Interviewer: A phenylalanine on a target loop touches two binding loops and the framework of our starting nanobody. The target is an Activator of Hsp90 ATPase homologue 1/2-like C-terminal domain-containing protein from Bacteroidota.

Its sequence is: MSEGKYVKQSYQFNASVADVWDALINPEKTRQYMFGCDPVTGWIPGEALDWVGAEDGITYVKGKLVQFDPPFIFSMTTYDPSAPIQDDYHVVGEYKLSHENGITTMEISQGDFSKVTNGDERFEEAKKSWKSAMEVFRKVVES

The nanobody starts as: QVQLQESGGGLVQAGGSLRLSCAASGNISSIPSMGWYRQAPGKEREFVAAIDILALINYADSVKGRFTISRDNAKNTVYLQMNSLKPEDTAVYYCASVKRDYWGQGTQVTVSS

The predicted pose of the binder on its target:
């Protein structure tokens, strides 16, 4: 039985759920850990969510907002509109937040990489990339 | 402004391996897309591999399975691991952020039979 290929990581922050949530959706925050990109969307599930470079206005990643339940759940599909091969399936990224005793926990899930072109290599890169991004994210939310 | 600097080129026997590096400097903390292109004498520059945000990765058919692109975000560096090299891989290899039209100066890779 195939189990799929998902990156799953958990991070804890000494910050309120509101501050962690703001860093997920606020362009002034996302630019710091998402390569200078803004999430461009009307924040309505099912509608477009694009990642656009703040300095150049270029759309680097396209997708759809899948789930948006502030301040706890944010998930989206992602794909590269300029890729020479376009898969029918698009990888889903998801943040889930919870809060207890002054600590906010963020569960990150990204997949299914088994369903996309170059999925194994993308899976390994995604593990590294999240770790790297969350080091910056921590500084943003705990400052 | 951004500067891209390639390294790791050279002469290698067919079947061998090389690892190219591309270091980005200047105002570089926000380059979403990086890639490798190559140009053989008398030919047009062609796409080799690209890596984007959210782990989006693409390869040209001619290198898939032999070349691997990767990125070290802490060093703002992109790599191209080239295995099982063939004489037809001989070219100048350019690091690029094509969407922003930033290009390195190129590094020569020569694969001898």
């Amino acid at each position: 039985m195939s189990e799929g290929k998902y990156v799953k990581q958990s991070y804890q922050f000494n910050a309120s759920v509101a501050d962690v949530w703001d860093a997920l959706i606020n362009p002034e925050k996302t630019r710091q850990y998402m390569f200078g990109c803004d999430p461009v969307t009307g924040w309505i599930p099912g509608e477009a969510l694009d990642w656009v470079g703040a300095e150049d206005g270029i759309t680097y990643v396209k997708g759809k907002l899948v789930q948006f339940d502030p301040p706890f759940i944010f998930s989206m599909t992602t794909y590269d509109p300029s890729a020479p091969i376009q898969d029918d399936y698009h990888v889903v990224g998801e943040y889930k937040l919870s809060h207890e005793n002054g600590i906010t926990t963020m569960e990150i899930s990204q997949g299914d990489f088994s369903k996309v072109t170059n999925g194994d290599e993308r899976f390994e890169e995604a593990k590294k990339s999240w770790k790297s991004a969350m080091e910056v994210f921590r500084k943003v939310v705990e400052s | 402004q951004v500067q891209l600097q390639e390294s790791g080129g050279g002469l290698v026997q067919a079947g061998g391996s090389l690892r190219l590096s591309c270091a980005a400097s200047g105002n570089i903390s926000s380059i979403p897309s990086m890639g490798w292109y190559r140009q053989a004498p008398g030919k047009e520059r062609e796409f080799v591999a690209a890596i984007d945000i959210l782990a989006l990765i693409n390869y040209a058919d001619s290198v898939k399975g032999r070349f691997t692109i990767s990125r070290d975000n802490a060093k703002n560096t992109v790599y191209l691991q080239m295995n099982s090299l063939k004489p037809e891989d001989t070219a100048v290899y350019y690091c690029a952020s094509v969407k922003r039209d930033y290009w390195g100066q190129g590094t020569q890779v020569t694969v001898s039979s």

How do they meet?

Designer: That residue is target Phe35. Nearby, the binder's CDR2 loop covers a hydrophobic patch including target Met34, Trp51 and Val61, and reaches a helix bearing Glu121, Arg122 and Glu125. The structures are computed, so every effect on binding is a prediction, not a measurement. Numbering runs sequentially along each chain, with no antibody scheme.

Interviewer: The first step changes binder Ser29 to Asp and Ile31 to Val in CDR1, Tyr59 to Phe in CDR2, and Lys99 to Met in CDR3. What happens?

Designer: It is a poorer predicted binder, so the start remains the parent, our best design so far. Met99 loses lysine's salt bridge to target Asp80 and hydrogen bond to Ser82, while Asp29 puts a negative charge near target Glu55. Either could hurt, but neither is isolated.

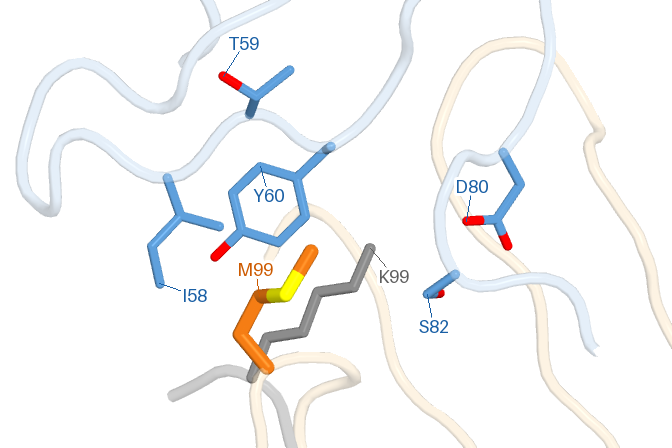
Lys99 to Met, with the old side chain gray, the new one orange, and target residues including Asp80 and Ser82 blue. These views use one predicted model apiece and draw its polar contacts as dashes; a bond that most other predictions lack is treated as absent in the text.

Interviewer: What about Asp52 to Asn and Ile53 to Phe in CDR2, with Val98 to Arg in CDR3?

Designer: That is a better predicted binder and becomes the parent. Asn52 removes a like charge near target Asp80 and hydrogen-bonds to the backbone of target Tyr60. The larger Phe53 adds target Met34 to its hydrophobic neighbours. Arg98 pairs with target Asp80 as binder Lys99 loses that bridge. The credit may be shared.

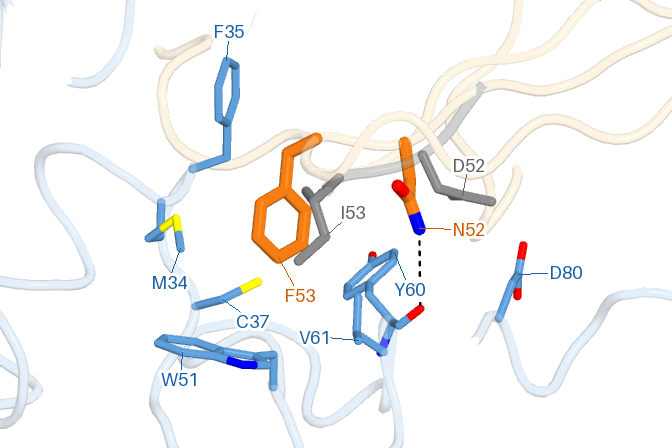
Ile53 to Phe and Asp52 to Asn, with target Met34, Phe35, Tyr60 and Asp80.

Interviewer: And Pro32 to Ile in CDR1, with Phe53 to Val and Ile57 to Tyr in CDR2?

Designer: These are predicted to be very damaging. No reliable bound arrangement emerges, so I can only reason from the parent. Valine may underfill the space by target Met34 and Phe35, and tyrosine may crowd target Arg122.

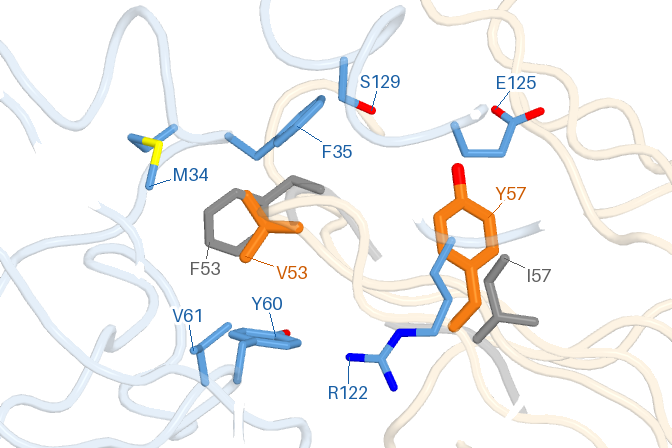
Phe53 to Val and Ile57 to Tyr, with target Met34, Phe35 and Arg122.

Interviewer: Suppose we change Ser29 to Val, Leu54 to Val, Ala55 to Trp and Arg98 to Asp?

Designer: We get a much poorer predicted binder, whose placement is uncertain. The parent's small Ala55, in CDR2, lies against the target helix, where tryptophan may not fit. Asp98 also reverses the charge that pairs with target Asp80.

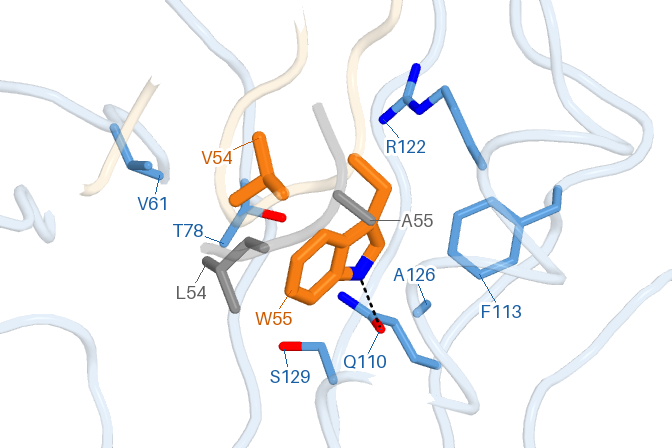
Ala55 to Trp and Leu54 to Val, with target Val61, Arg122 and Ala126.

Interviewer: How do Ser29 to Leu, Ser33 to Val, Ala55 to Asp and Tyr59 to Pro fare?

Designer: The set is predicted to be damaging, and the parent stays. Leu29 gains contact with target Phe35, and Val33 keeps target Tyr60. However, Asp55 and Pro59 lose hydrogen bonds to target Arg122 and Glu121 respectively, and binder Arg98 loses its salt bridge. Those polar losses plausibly outweigh the added packing.

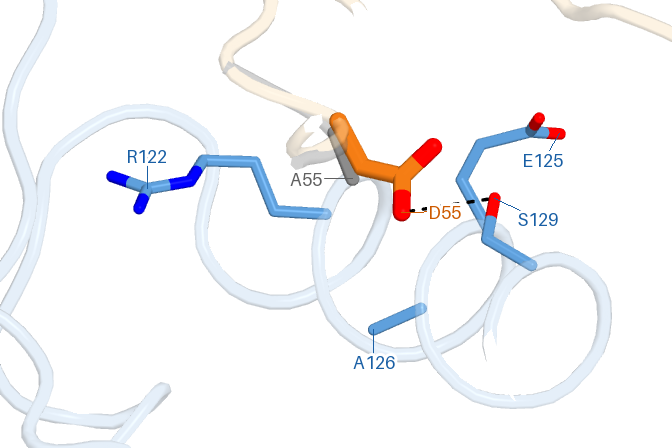
Ala55 to Asp, with target Arg122, Glu125 and Ala126.

Interviewer: What does Leu54 to Met do alone, in CDR2?

Designer: It is predicted to be advantageous and is carried forward. In the parent, leucine rests against target Val61, whereas methionine also reaches Trp51 and Thr78. Its longer, unbranched chain probably follows this largely hydrophobic surface more closely.

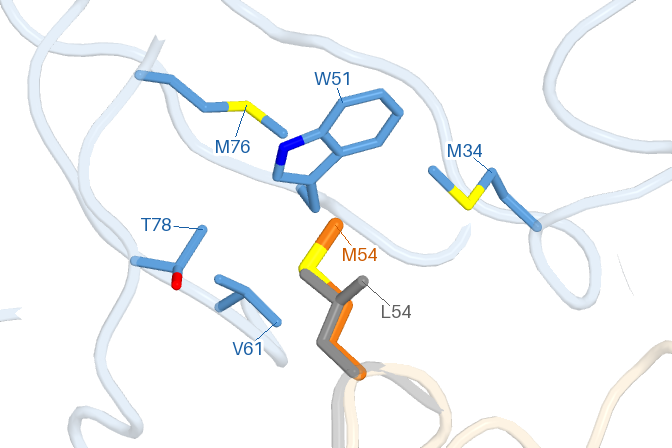
Leu54 to Met, with target Trp51, Val61 and Thr78.

Interviewer: Take Ser29 to Asp with three CDR2 mutations: Ile51 to Arg, Phe53 to Trp and Leu56 to Glu.

Designer: The result is a far poorer predicted binder, with no dependable complex to inspect. The parent's Leu56 touches target Val61, Tyr79 and Asp80, so glutamate could bring a charge onto nonpolar surface beside another acid. Trp53 may also be too bulky.

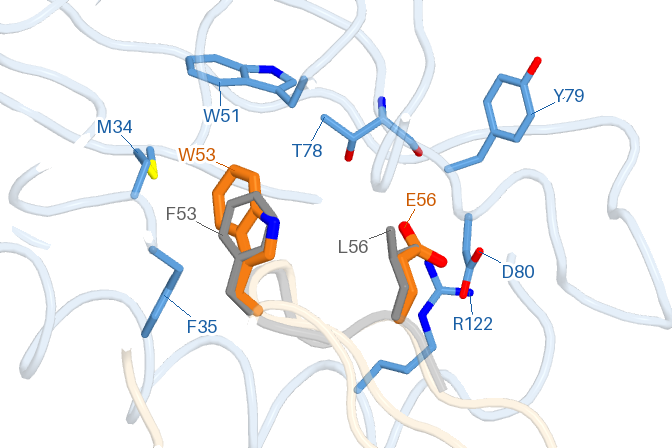
Phe53 to Trp and Leu56 to Glu, with target Met34, Phe35, Tyr79 and Asp80.

Interviewer: And Asn52 to Gly, Phe53 to Gly and Asn58 to Gly, all in CDR2?

Designer: This step is predicted to be severely damaging, and the binder cannot be placed with confidence. It removes the ring on the hydrophobic patch and two asparagines that hydrogen-bond to target Tyr60 and Asp80. Glycines may also loosen the loop.

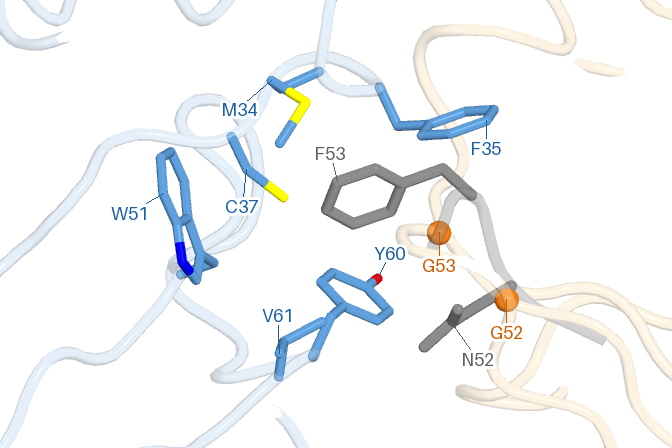
Phe53 to Gly and Asn52 to Gly, with target Phe35, Tyr60 and Val61.

Interviewer: What follows from Ile31 to Leu, Pro32 to Ala, Ile57 to Leu and Arg98 to Val?

Designer: A better predicted binder, so all four enter the parent. Leu31 settles against target Phe35, which isoleucine only grazes, while Ala32 gives up target Phe35 and Cys37 but keeps Tyr60. Leu57 trades a backbone hydrogen bond to target Asn118 for packing there, and Val98 lets go of target Tyr60. Binder Asn27 and Ile28 gain contacts with target Glu55 and Phe35, so CDR1 may sit better, though no single mutation can claim the gain.

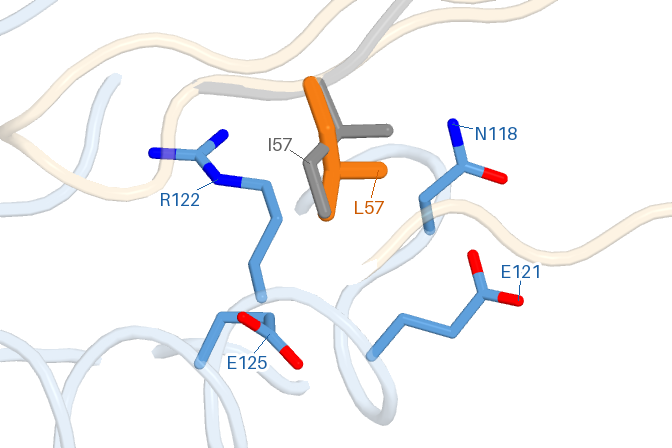
Ile57 to Leu, with target Asn118, Glu121 and Arg122.

Interviewer: Within CDR2, how about Phe53 to Leu, Ala55 to Val, Leu57 to Val and Asn58 to Asp?

Designer: Together they are predicted to be strongly damaging. Leu53 still covers the patch but loses a backbone hydrogen bond to target Ser129. Val55 loses packing against the helix, Val57 leaves target Asn118, and Asp58 leaves target Ala83 and Pro84. New hydrogen bonds form too, so the contacts don't fully explain so large a drop.

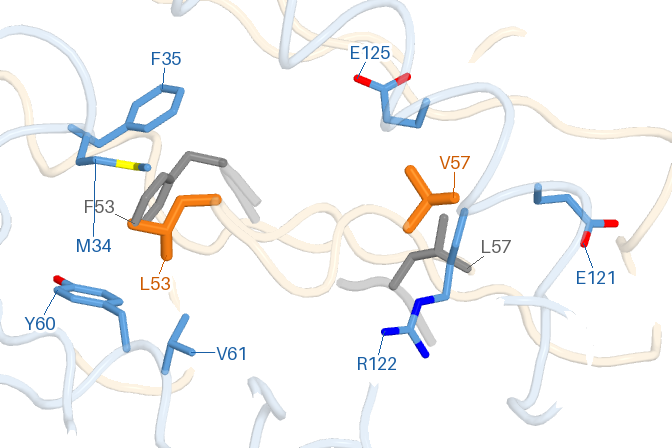
Phe53 to Leu and Leu57 to Val, with target Phe35, Val61, Glu121 and Arg122.

Interviewer: And Tyr59 to Thr by itself?

Designer: It is predicted to be tolerated, with no clear gain, so the parent keeps tyrosine. Threonine loses the hydrogen bond to target Glu121 and only brushes Asn118, suggesting that these contacts contribute little.

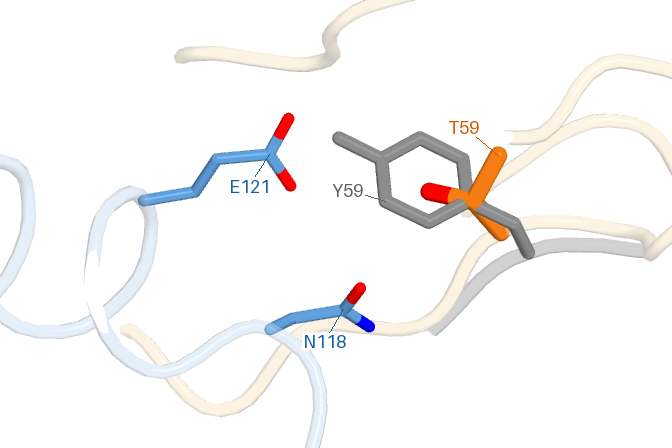
Tyr59 to Thr, with target Asn118 and Glu121.

Interviewer: What if three neighbours change: Leu57 to Lys, Asn58 to Leu and Tyr59 to His?

Designer: That design is a much poorer predicted binder, without a trustworthy bound structure. In the parent, this stretch lies against target Ala83, Pro84, Asn118 and the helix. Its fit may be disrupted, but this step cannot separate the causes.

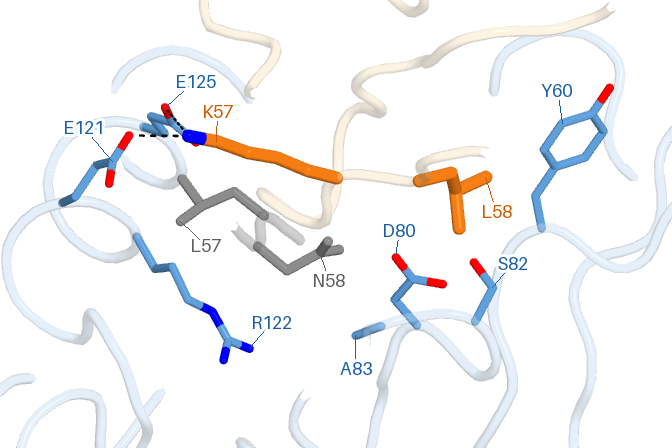
Leu57 to Lys and Asn58 to Leu, with target Ala83, Glu121 and Arg122.

Interviewer: Back in CDR1, what does Ile28 to Leu do?

Designer: It is an equally good predicted binder, more or less, and the parent is unchanged. Both side chains lie against target Phe35, so either hydrophobic shape seems to serve. Binder Ser29 gains hydrogen bonds to target Phe35 and Asp56, while binder Asn52 loses its bond to target Tyr60.

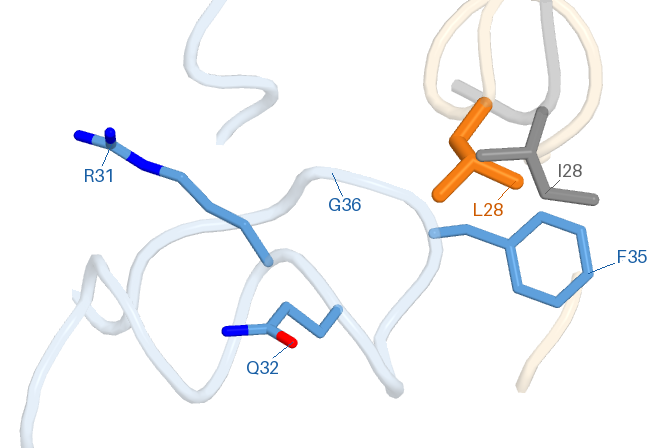
Ile28 to Leu, with target Phe35 and Gly36.

Interviewer: Consider Ser29 to Tyr, Ala32 to Trp, Asn52 to His and Phe53 to Tyr.

Designer: They are predicted to be highly damaging, and the new contacts are unresolved. Every side chain grows, which may crowd the surface around target Phe35 and Tyr60. The hydrogen bonds from binder Ser29 to target Glu55 and binder Asn52 to target Tyr60 are also at risk.

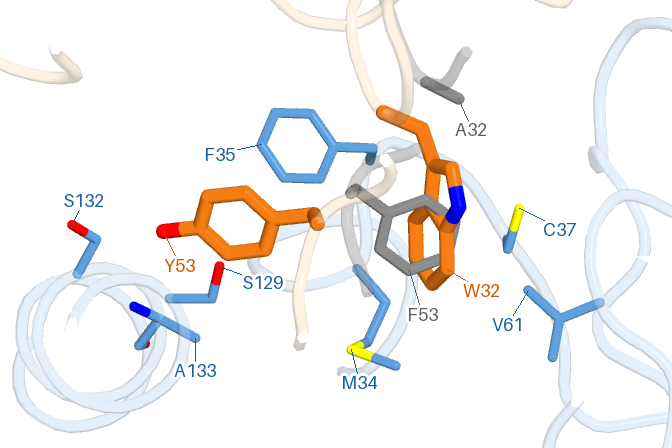
Phe53 to Tyr and Ala32 to Trp, with target Met34, Phe35, Cys37 and Val61.

Interviewer: What about Leu57 to Lys on its own?

Designer: That mutation is predicted to be very damaging. Lysine forms salt bridges with target Glu121 and Glu125, but gives up leucine's packing against target Asn118 and Arg122. The bridges probably fail to repay that loss and the cost of drawing a charge out of water.

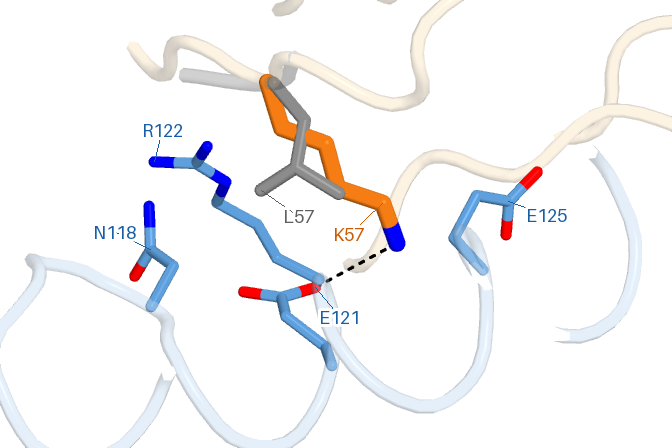
Leu57 to Lys, with target Asn118, Glu121, Arg122 and Glu125.

Interviewer: And Ala32 to Ile, in CDR1?

Designer: The change is predicted to be tolerated, without a clear advantage, so alanine stays. Isoleucine keeps target Tyr60 and adds Phe35 and Cys37. Meanwhile, binder Asn52 loses its hydrogen bond and binder Phe53 loses target Val61, so the gains and losses may cancel.

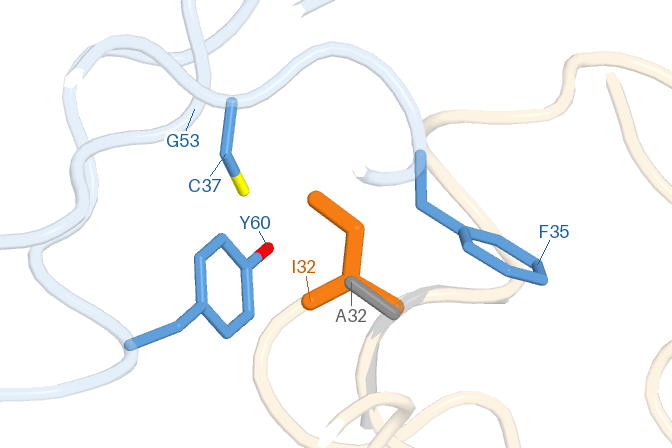
Ala32 to Ile, with target Phe35, Cys37 and Tyr60.

Interviewer: Which design comes out best overall?

Designer: The current parent, a far better predicted binder than the start, with a confidently modelled interface. It carries Leu31, Ala32, Asn52, Phe53, Met54 and Leu57, and position 98 is back to valine.

Its sequence is: QVQLQESGGGLVQAGGSLRLSCAASGNISSLASMGWYRQAPGKEREFVAAINFMALLNYADSVKGRFTISRDNAKNTVYLQMNSLKPEDTAVYYCASVKRDYWGQGTQVTVSS

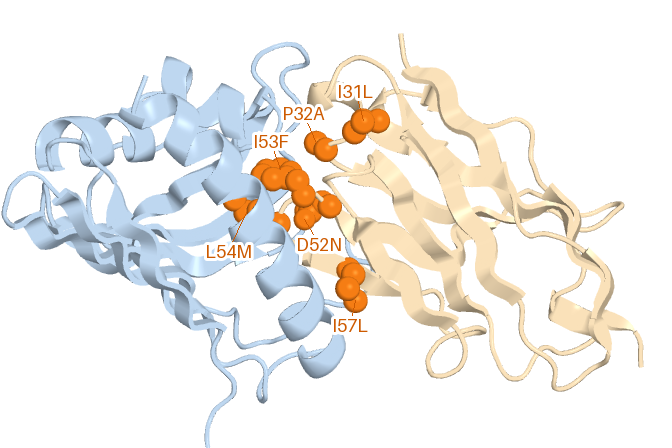
The whole final complex, with the target pale blue, the binder pale orange, and side chains that differ from the start as orange spheres.

Interviewer: So what does this target want from a binder?

Designer: The predictions favor a largely hydrophobic CDR2. Binder Phe53 and Met54 cover the patch around target Met34, Phe35, Trp51 and Val61, with Leu56 alongside and Leu57 against the helix. Only methionine's benefit is isolated. They also favor a neutral hydrogen-bonding residue at binder position 52, a small one at 55, and aliphatic side chains at 28 and 31 against target Phe35. Positions 28, 32 and 59 allow some variation.

The clearest thing to avoid is lysine at binder position 57, despite the nearby target acids. The predictions also disfavor replacing Phe53, adding acids at 29, 55, 56 or 58, and putting tryptophan at 32 or 55, though those warnings rest on combined mutations.